# Side-chain swaps in a minibinder against a cupin

The target was a cupin from Campylobacterales: MFTLTSKASLILATLVCTFSLLQANEVAIVVDPNDLSIKWGGCPAFIGEGCQIAILHGDPTKNNLDILFKVPADFTIPHHWHTSAERMILVSGNMMLSYDNQKTELIKTGMYAYGPAKRPHTAYCQKGEPCVLFIAFEEPLDAHEVIKEVK

The starting design was an 81-residue helical minibinder: ELVADFVARIAAEDDPEGRRLAYIELMEEALRTPPRTPAQRRAARAVRRSLAAFRRGEADFAEGYLAMREFLSLIEEARRQ

The predicted pose of the binder on its target:
Amino acid sequence: MFTLTSKASLILATLVCTFSLLQANEVAIVVDPNDLSIKWGGCPAFIGEGCQIAILHGDPTKNNLDILFKVPADFTIPHHWHTSAERMILVSGNMMLSYDNQKTELIKTGMYAYGPAKRPHTAYCQKGEPCVLFIAFEEPLDAHEVIKEVK
Amino acid sequence: ELVADFVARIAAEDDPEGRRLAYIELMEEALRTPPRTPAQRRAARAVRRSLAAFRRGEADFAEGYLAMREFLSLIEEARRQ
Repeated sequence: MFTLTSKASLILATLVCTFSLLQANEVAIVVDPNDLSIKWGGCPAFIGEGCQIAILHGDPTKNNLDILFKVPADFTIPHHWHTSAERMILVSGNMMLSYDNQKTELIKTGMYAYGPAKRPHTAYCQKGEPCVLFIAFEEPLDAHEVIKEVK
Repeated sequence: ELVADFVARIAAEDDPEGRRLAYIELMEEALRTPPRTPAQRRAARAVRRSLAAFRRGEADFAEGYLAMREFLSLIEEARRQ
């Protein structure tokens, strides 16, 4: 009489070992916002000419995107909202920031701002230096103009 | 639907050349819808500029994304009345 040794235990152990190899390597980055190698692109058309965006990290179609947002001095950013909350640091310039139903705030270089999801707002980059914001988005990048109805 | 379909199609393209070609195809398709409002015409012009840059291999993907998202969003909103 012969007893067959089960090979099923070896196959199961092999499958368990393969799961431990699934980690992807992501590279840490350091970026100077004044670096001339930064690739600046355009903004949504409603914001107007002179507005620029650079991706620092992530994909605009996915969660967890970091950008630089740049506008010239003496520039008005029209009334708009985003699906995502915004976590911001003003990198340079001076910016008046107006969220609906809140007091307008002047933010200066180094100041932090939190914009709640879907909260409409306007902004104005004061005369002097261009305004550069670092912005971290939780959700995919979008911007929606608040269009005034014309009767 | 329009915006979601565009985002899904672009998000599925990990290869930069494949993503560039997808942008070109989707921009051409979107521009077959005539713009009807000032906001739509402004957004359509941004898409046409970006499309030209994509065809030349000089485009910025984030700029193309935002232009398309803005145009398609306006078209989609208009269809809801």

The site on the target consisted mostly of loops, including G41 to P44, D59 to K62 and P140 to E145, along with the helical residue A45 and the strand residues I53 and I55. Binder helix 4 made most of the starting contacts, and helices 1 to 3 supplied the rest.

All structures here were computed, and every effect on binding reflects a model's assessment of the interface rather than a measurement. Each design carried swaps in the binder and was compared with the current lead, initially the starting design.

## R19F and A43I

R19F with A43I was predicted to weaken binding greatly. Binder R19, in helix 2, had formed a salt bridge with target D59, while A43 in helix 3 had only grazed target A45. The variant could not be placed reliably. Phenylalanine cannot pair with a carboxylate, so the missing charge was a plausible cause, though the bulkier isoleucine may have contributed.

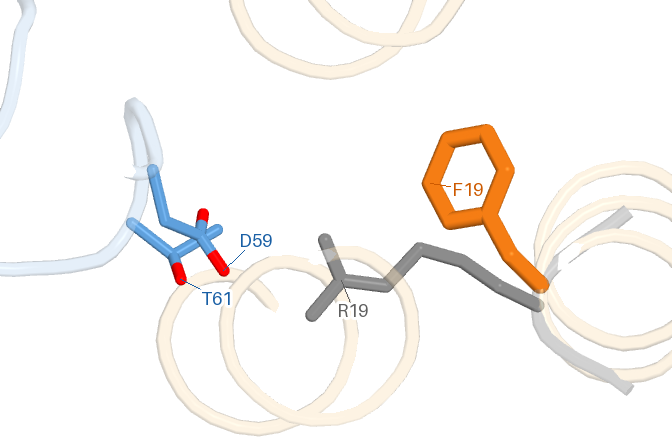
R19F near target D59 and T61, overlaid on the earlier pose, with the old side chain gray, the new one orange and target residues blue. Each close-up shows one of several predicted models, with close polar atoms joined by dashes; the text counts only contacts that most of the models share.

## V7Q and A46W

Predicted binding fell sharply with V7Q and A46W. Binder V7, in helix 1, had rested against target T61, and A46 in helix 3 had brushed target A45. No dependable arrangement emerged. Glutamine made a nonpolar contact point polar, and tryptophan may have needed more room than was available.

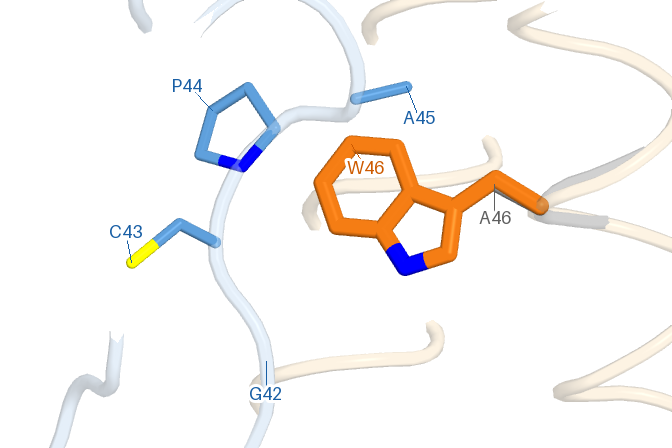
A46W overlaid on the earlier pose beside target G42, C43, P44 and A45.

## A46P and S73R

The pair A46P and S73R was predicted to weaken binding severely. Both binder positions had been marginal contacts, A46 with target A45 and S73, in helix 4, with target H144. The binding geometry became uncertain. Proline lacks the backbone NH that a helix needs and may have distorted helix 3, but the arginine's effect could not be separated.

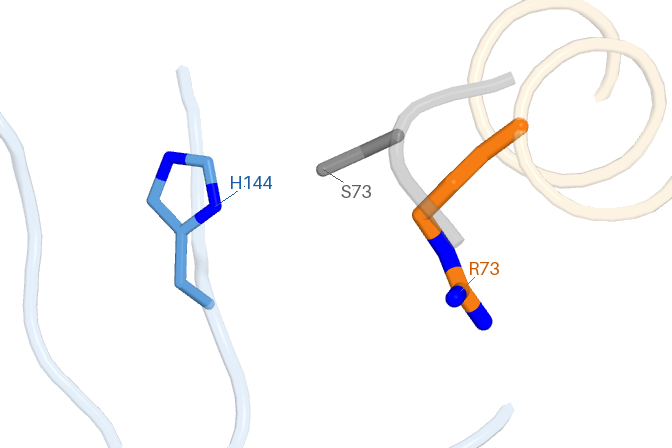
S73R beside target H144.

## G18R and S73Q

G18R with S73Q was predicted to strengthen binding, and this design became the current lead. Binder position 18, in helix 2, had no lasting target contact before or after. Q73, however, lay against target H144 and hydrogen-bonded to it and to the backbone of target A143. Its longer, neutral side chain apparently reached partners that serine could not, although replacing glycine may also have steadied helix 2.

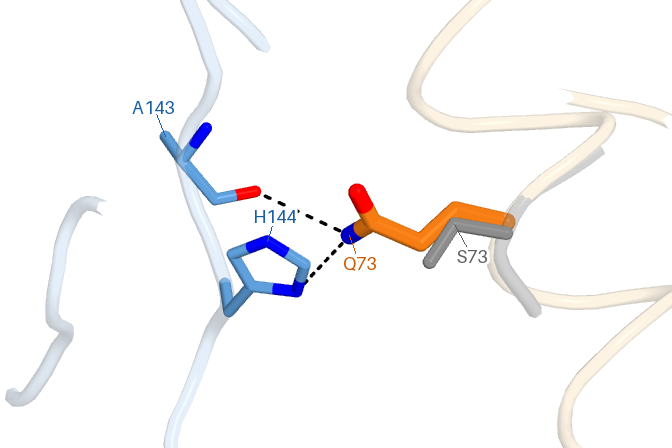
S73Q with target A143 and H144.

## M27R and A62Y

With M27R and A62Y, predicted binding was greatly reduced. Binder M27, in helix 2, had made no regular target contact, whereas A62 in helix 4 had sat against target I55. The model found no convincing placement. One swap added a charge and the other a large ring, and this design alone could not show which mattered.

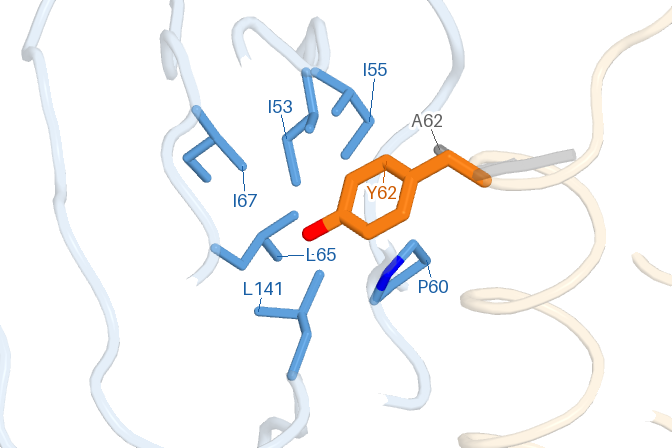
A62Y overlaid on the earlier pose among target I53, I55, P60, L65, I67 and L141.

## A62S and E77D

A62S and E77D together were predicted to weaken binding. Binder S62 still met target I55, but D77, further along helix 4, lost glutamate's faint contact with target H144. Binder Q73 also lost its hydrogen bonds to target A143 and H144. A hydroxyl may have suited the nonpolar I55 poorly, or the shorter acid may have unsettled the area around Q73.

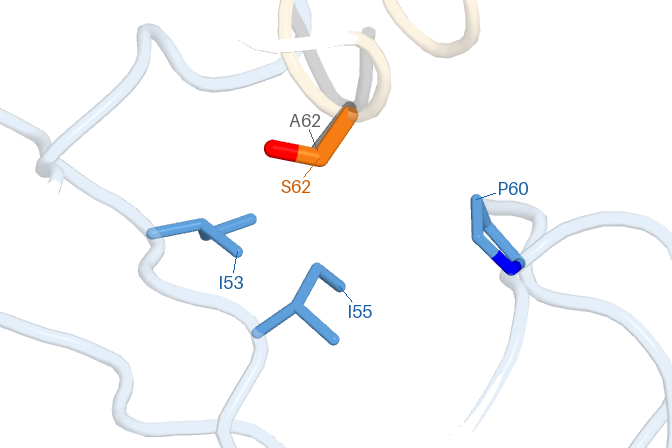
A62S near target I53, I55 and P60.

## A53E and A62Y

Predicted binding improved with A53E and A62Y, making this the current lead. Binder position 53, in helix 3, stayed out of steady contact. Y62 kept alanine's contact with target I55, extended it to I53 and G41, and hydrogen-bonded to the backbone of G42. Tyrosine seemed suited to a nonpolar patch edged by exposed backbone.

The binder also shifted. Its A11 met target T61 and its L66 met target G42 and C43, while its D60 lost a hydrogen bond to target G41 and its E63 stopped pressing against target G41 and G42. Tyrosine's earlier setback evidently depended on the accompanying sequence.

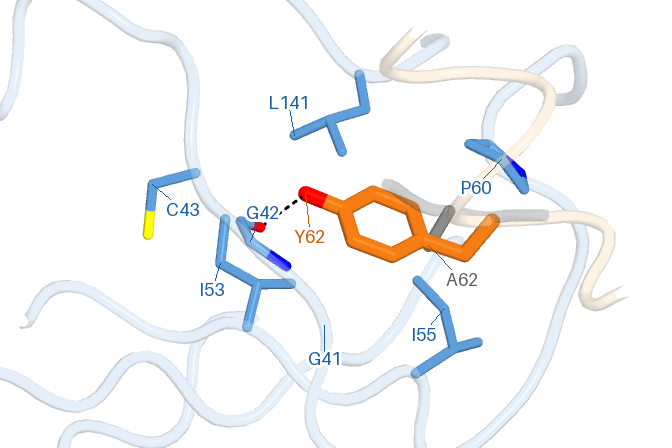
A62Y among target G41, G42, C43, I53, I55, P60 and L141.

## M27R and T37S

A large loss of binding was predicted for M27R with T37S. Neither binder M27 nor the loop residue T37 had touched the target consistently, yet the variant had no trustworthy placement. The contacts did not explain this result.

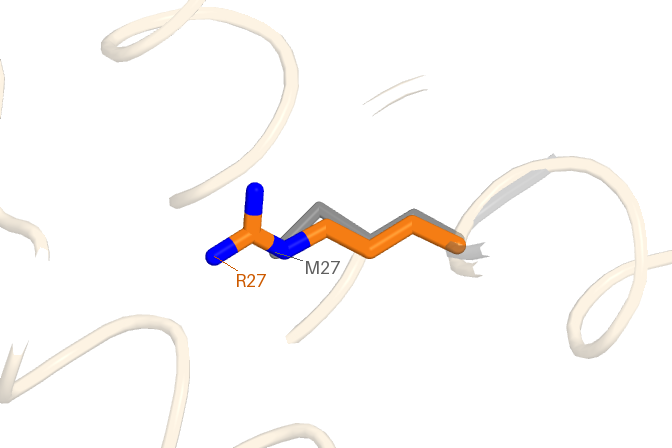
M27R overlaid on the earlier pose, with no target residue close enough to draw.

## A11V and E63D

A11V plus E63D was predicted to weaken binding markedly. Binder A11, in helix 1, had touched target T61, and E63 in helix 4 had hydrogen-bonded to the backbone of target G42. The complex was no longer modelled with confidence. Branched valine may have crowded T61, while aspartate kept the charge but may have lacked the reach.

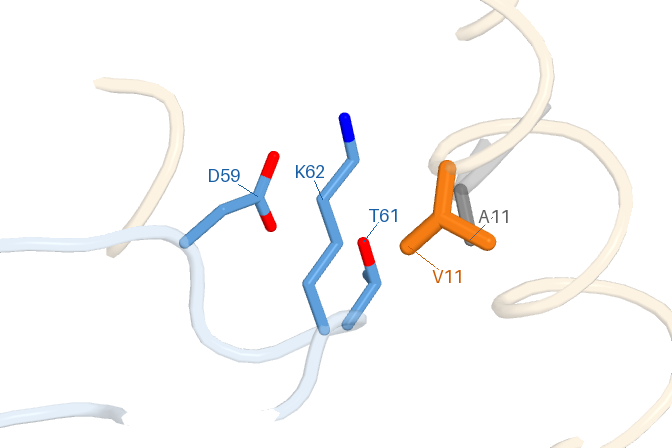
A11V overlaid on the earlier pose near target D59, T61 and K62.

## A52E and R55L

Predicted binding dropped steeply with A52E and R55L. Both binder positions lay in helix 3 and had lacked stable target contacts, so the interface offered no explanation for the variant's uncertain placement. The swaps made the helix more negative, but any link to the outcome was speculative.

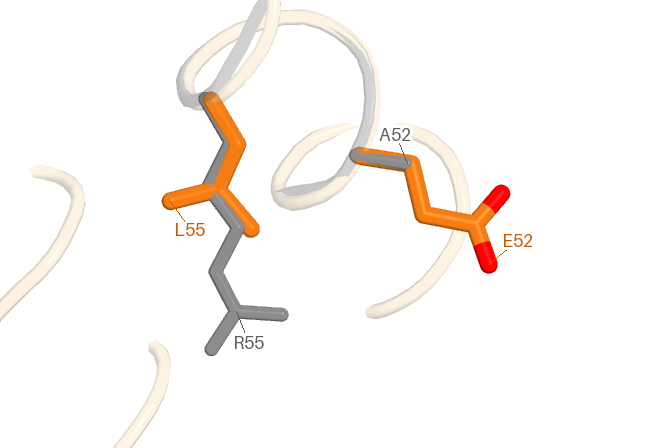
A52E and R55L overlaid on the earlier pose, with no target residue near enough to show.

## Y62V and Y65S

Y62V with Y65S was predicted to weaken binding greatly. Binder Y62 had covered target G41, I53 and I55. Y65, a turn further along helix 4, had leaned on target P60 and T61 and hydrogen-bonded to the backbone of L141. No reliable complex remained, probably because the small replacements could neither cover that surface nor reach the target backbone.

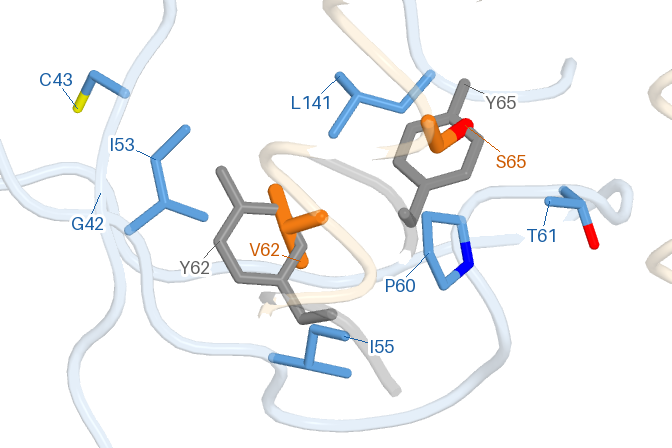
Y62V and Y65S among target G42, C43, I53, I55, P60, T61 and L141.

## I10K and E63Q

For I10K and E63Q, predicted binding was much reduced. Binder I10, in helix 1, had nestled against target T61, and E63 had bonded to the target G42 backbone. The variant's position was unresolved. Lysine brought a charge to a nonpolar contact, and glutamine, though similar in length to glutamate, is generally a weaker hydrogen-bond acceptor.

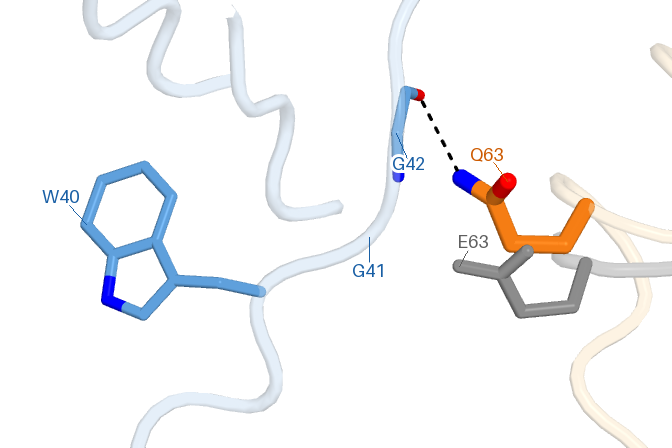
E63Q near target W40, G41 and G42.

## A12G and Y62A

A12G with Y62A was predicted to weaken binding substantially. Binder position 12, in helix 1, remained without a steady contact. Back as alanine, position 62 touched only target I55, giving up G41, I53 and the hydrogen bond to G42. Binder A11 left target T61, and L66 traded target G42 and C43 for L141. Binder E63 and Y65 gained contact with target G42 and L141, respectively, without making up the loss. This supported a role for the tyrosine, although glycine may also have loosened helix 1.

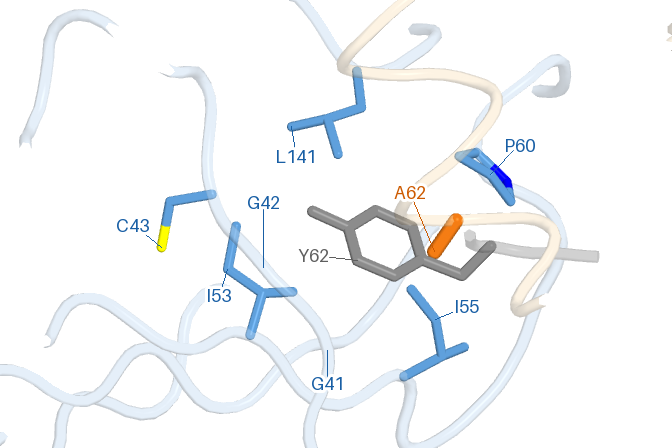
Y62A among target G41, G42, C43, I53, I55, P60 and L141.

## I10V and E70Q

Predicted binding was far weaker with I10V and E70Q. Binder V10 preserved the contact with target T61. In helix 4, E70 had lain against target P44 and hydrogen-bonded to the backbone of A45, but Q70 merely skimmed A45. The carboxylate seemed the better partner for that backbone, though valine's smaller surface may also have counted.

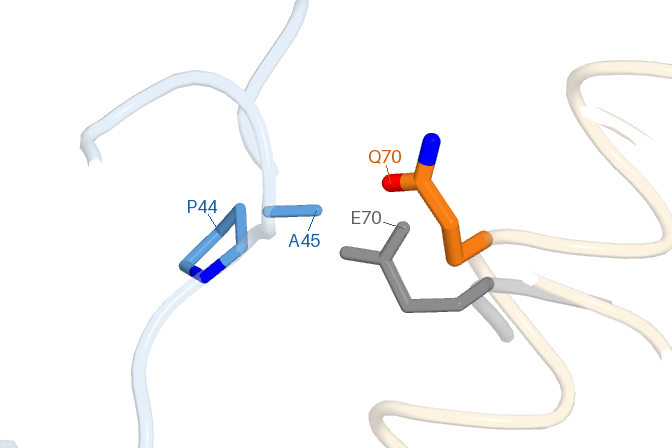
E70Q beside target P44 and A45.

## I10E and D14E

The swaps I10E and D14E were predicted to weaken binding severely. Binder I10 had contacted target T61, and the loop residue D14 had formed a salt bridge with target K62. The model could not settle on a placement. An acid at position 10 probably suited that contact poorly, and the longer acid at 14 may have misaligned the charge pair.

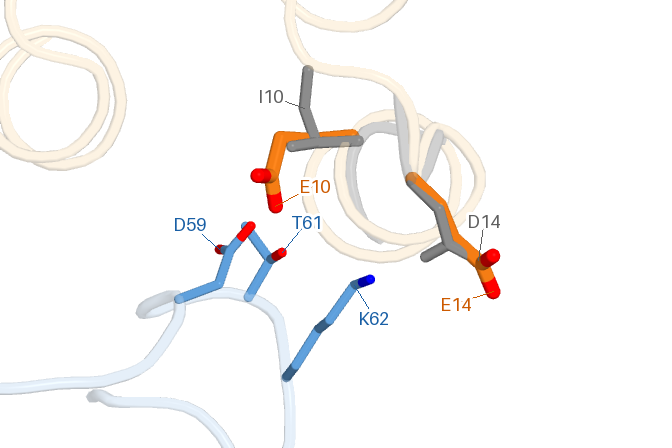
I10E and D14E overlaid on the earlier pose near target D59, T61 and K62.

## D14S and Y62R

D14S with Y62R greatly reduced predicted binding, leaving no credible pose. Serine removed the binder charge that had paired with target K62. Arginine replaced the ring that had covered target I53 and I55 with a flexible, charged side chain. Either change could have been responsible.

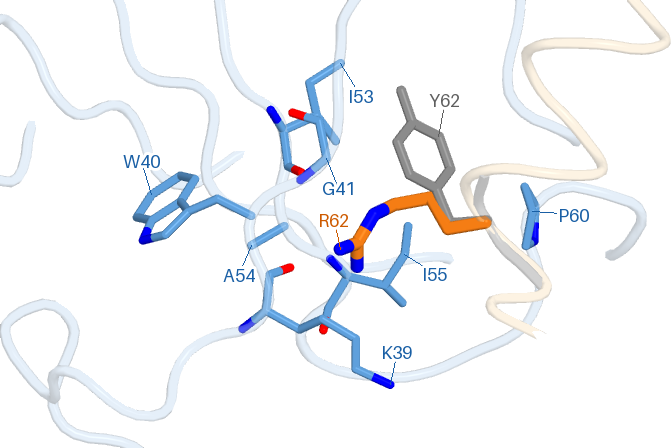
Y62R overlaid on the earlier pose near target K39, W40, G41, I53, I55 and P60.

## I10V and E63R

Binding was predicted to weaken sharply with I10V and E63R, and the geometry was again doubtful. Binder V10 had previously kept its contact with target T61, which directed suspicion toward position 63. Arginine cannot accept a hydrogen bond as glutamate probably did from the target G42 backbone. Still, both designs containing V10 had fared poorly.

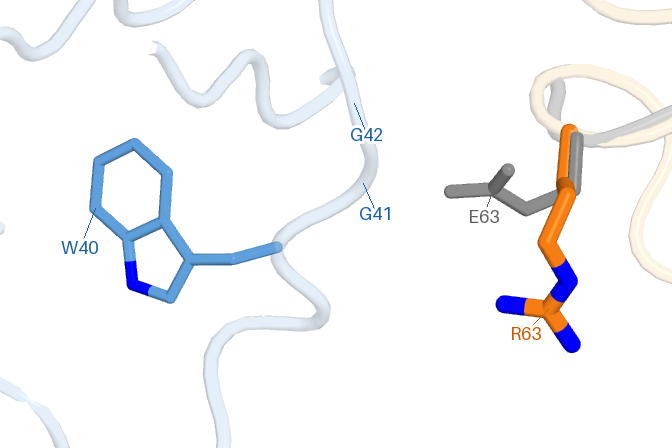
E63R overlaid on the earlier pose beside target W40, G41 and G42.

## D14Y and R19E

D14Y and R19E together were predicted to weaken binding greatly. Binder D14 had paired with target K62, and R19 with target D59, despite lying near the like charge of K62. The variant had no reliable orientation. Neither replacement could preserve its original salt bridge, and E19 may have repelled D59.

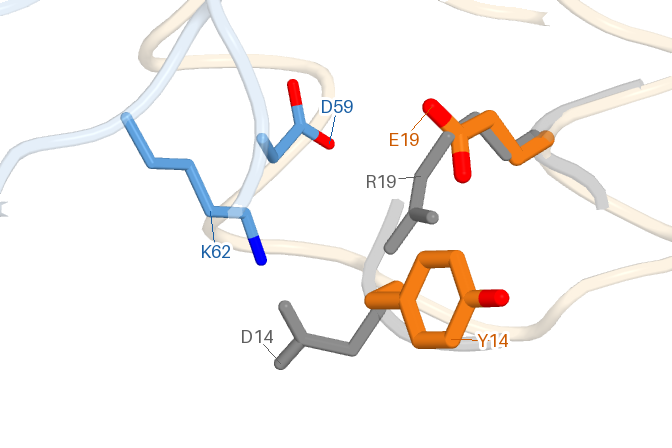
D14Y and R19E overlaid on the earlier pose with target D59 and K62.

## M27R and R55L

M27R with R55L was predicted to strengthen binding, and this design became the current lead. Neither binder position made steady target contact before or after, but the pose moved. The backbone of binder A11 hydrogen-bonded to target K62, binder A39 met target I147, and binder R42 regained its starting salt bridge with target E145. Binder V7 and A11 stopped touching target T61, and binder Y65 left target P60.

Each swap had appeared in much weaker predicted binders with other partners. Together they preserved net charge and may have adjusted how the helices fitted together, but the contacts did not reveal why they worked as a pair.

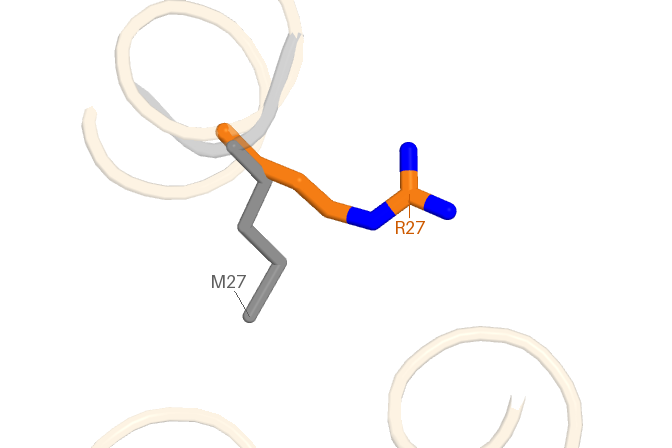
M27R, with the old binder overlaid on the new pose and no target residue close enough to draw.

## The resulting design

That design was the best overall, with a confidently modelled interface and far better predicted binding than the start. It carried G18R, M27R, A53E, R55L, A62Y and S73Q: ELVADFVARIAAEDDPERRRLAYIELREEALRTPPRTPAQRRAARAVRRSLAEFLRGEADFYEGYLAMREFLQLIEEARRQ

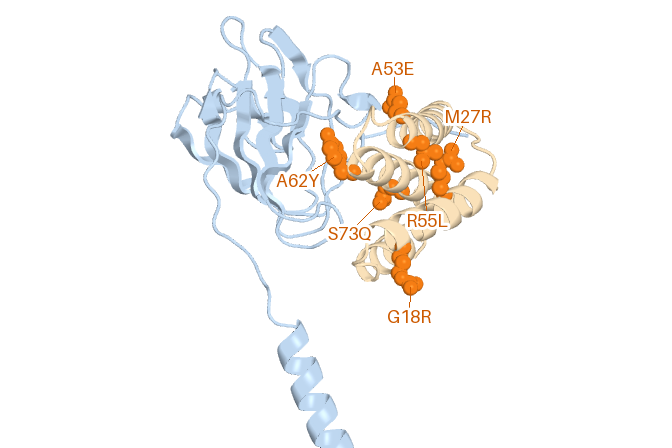
The final complex, with the target pale blue, the binder pale orange and side chains that differ from the start shown as orange spheres.

## What the predictions favored

Binder helix 4 carried the interface. The predictions favored tyrosine at 62, covering target I53 and I55 and bonding to the G41 and G42 backbone, with glutamate at 63 also reaching G42. Binder F61, Y65 and L66 supplied aromatic and nonpolar surface against target T61, P140, P44 and L141. Further along, the partners were more polar: binder R69 paired with target D142, E70 ended up bonded to target H144 and the E145 backbone, and Q73 lay against target W81 and H144.

Outside that helix, the favored pattern was nonpolar binder I10 against target T61, plus complementary charges: binder D14 with target K62, binder R19 with target D59, and binder R42 with target E145.

Because swaps came in pairs, the warnings remained inferences. The predictions argued against removing those D14 and R19 charges, charging position 10, shrinking the tyrosines, replacing E63 or E70 even conservatively, and putting proline or tryptophan at 46. Positions without target contacts also mattered, and their swaps were best judged in combination.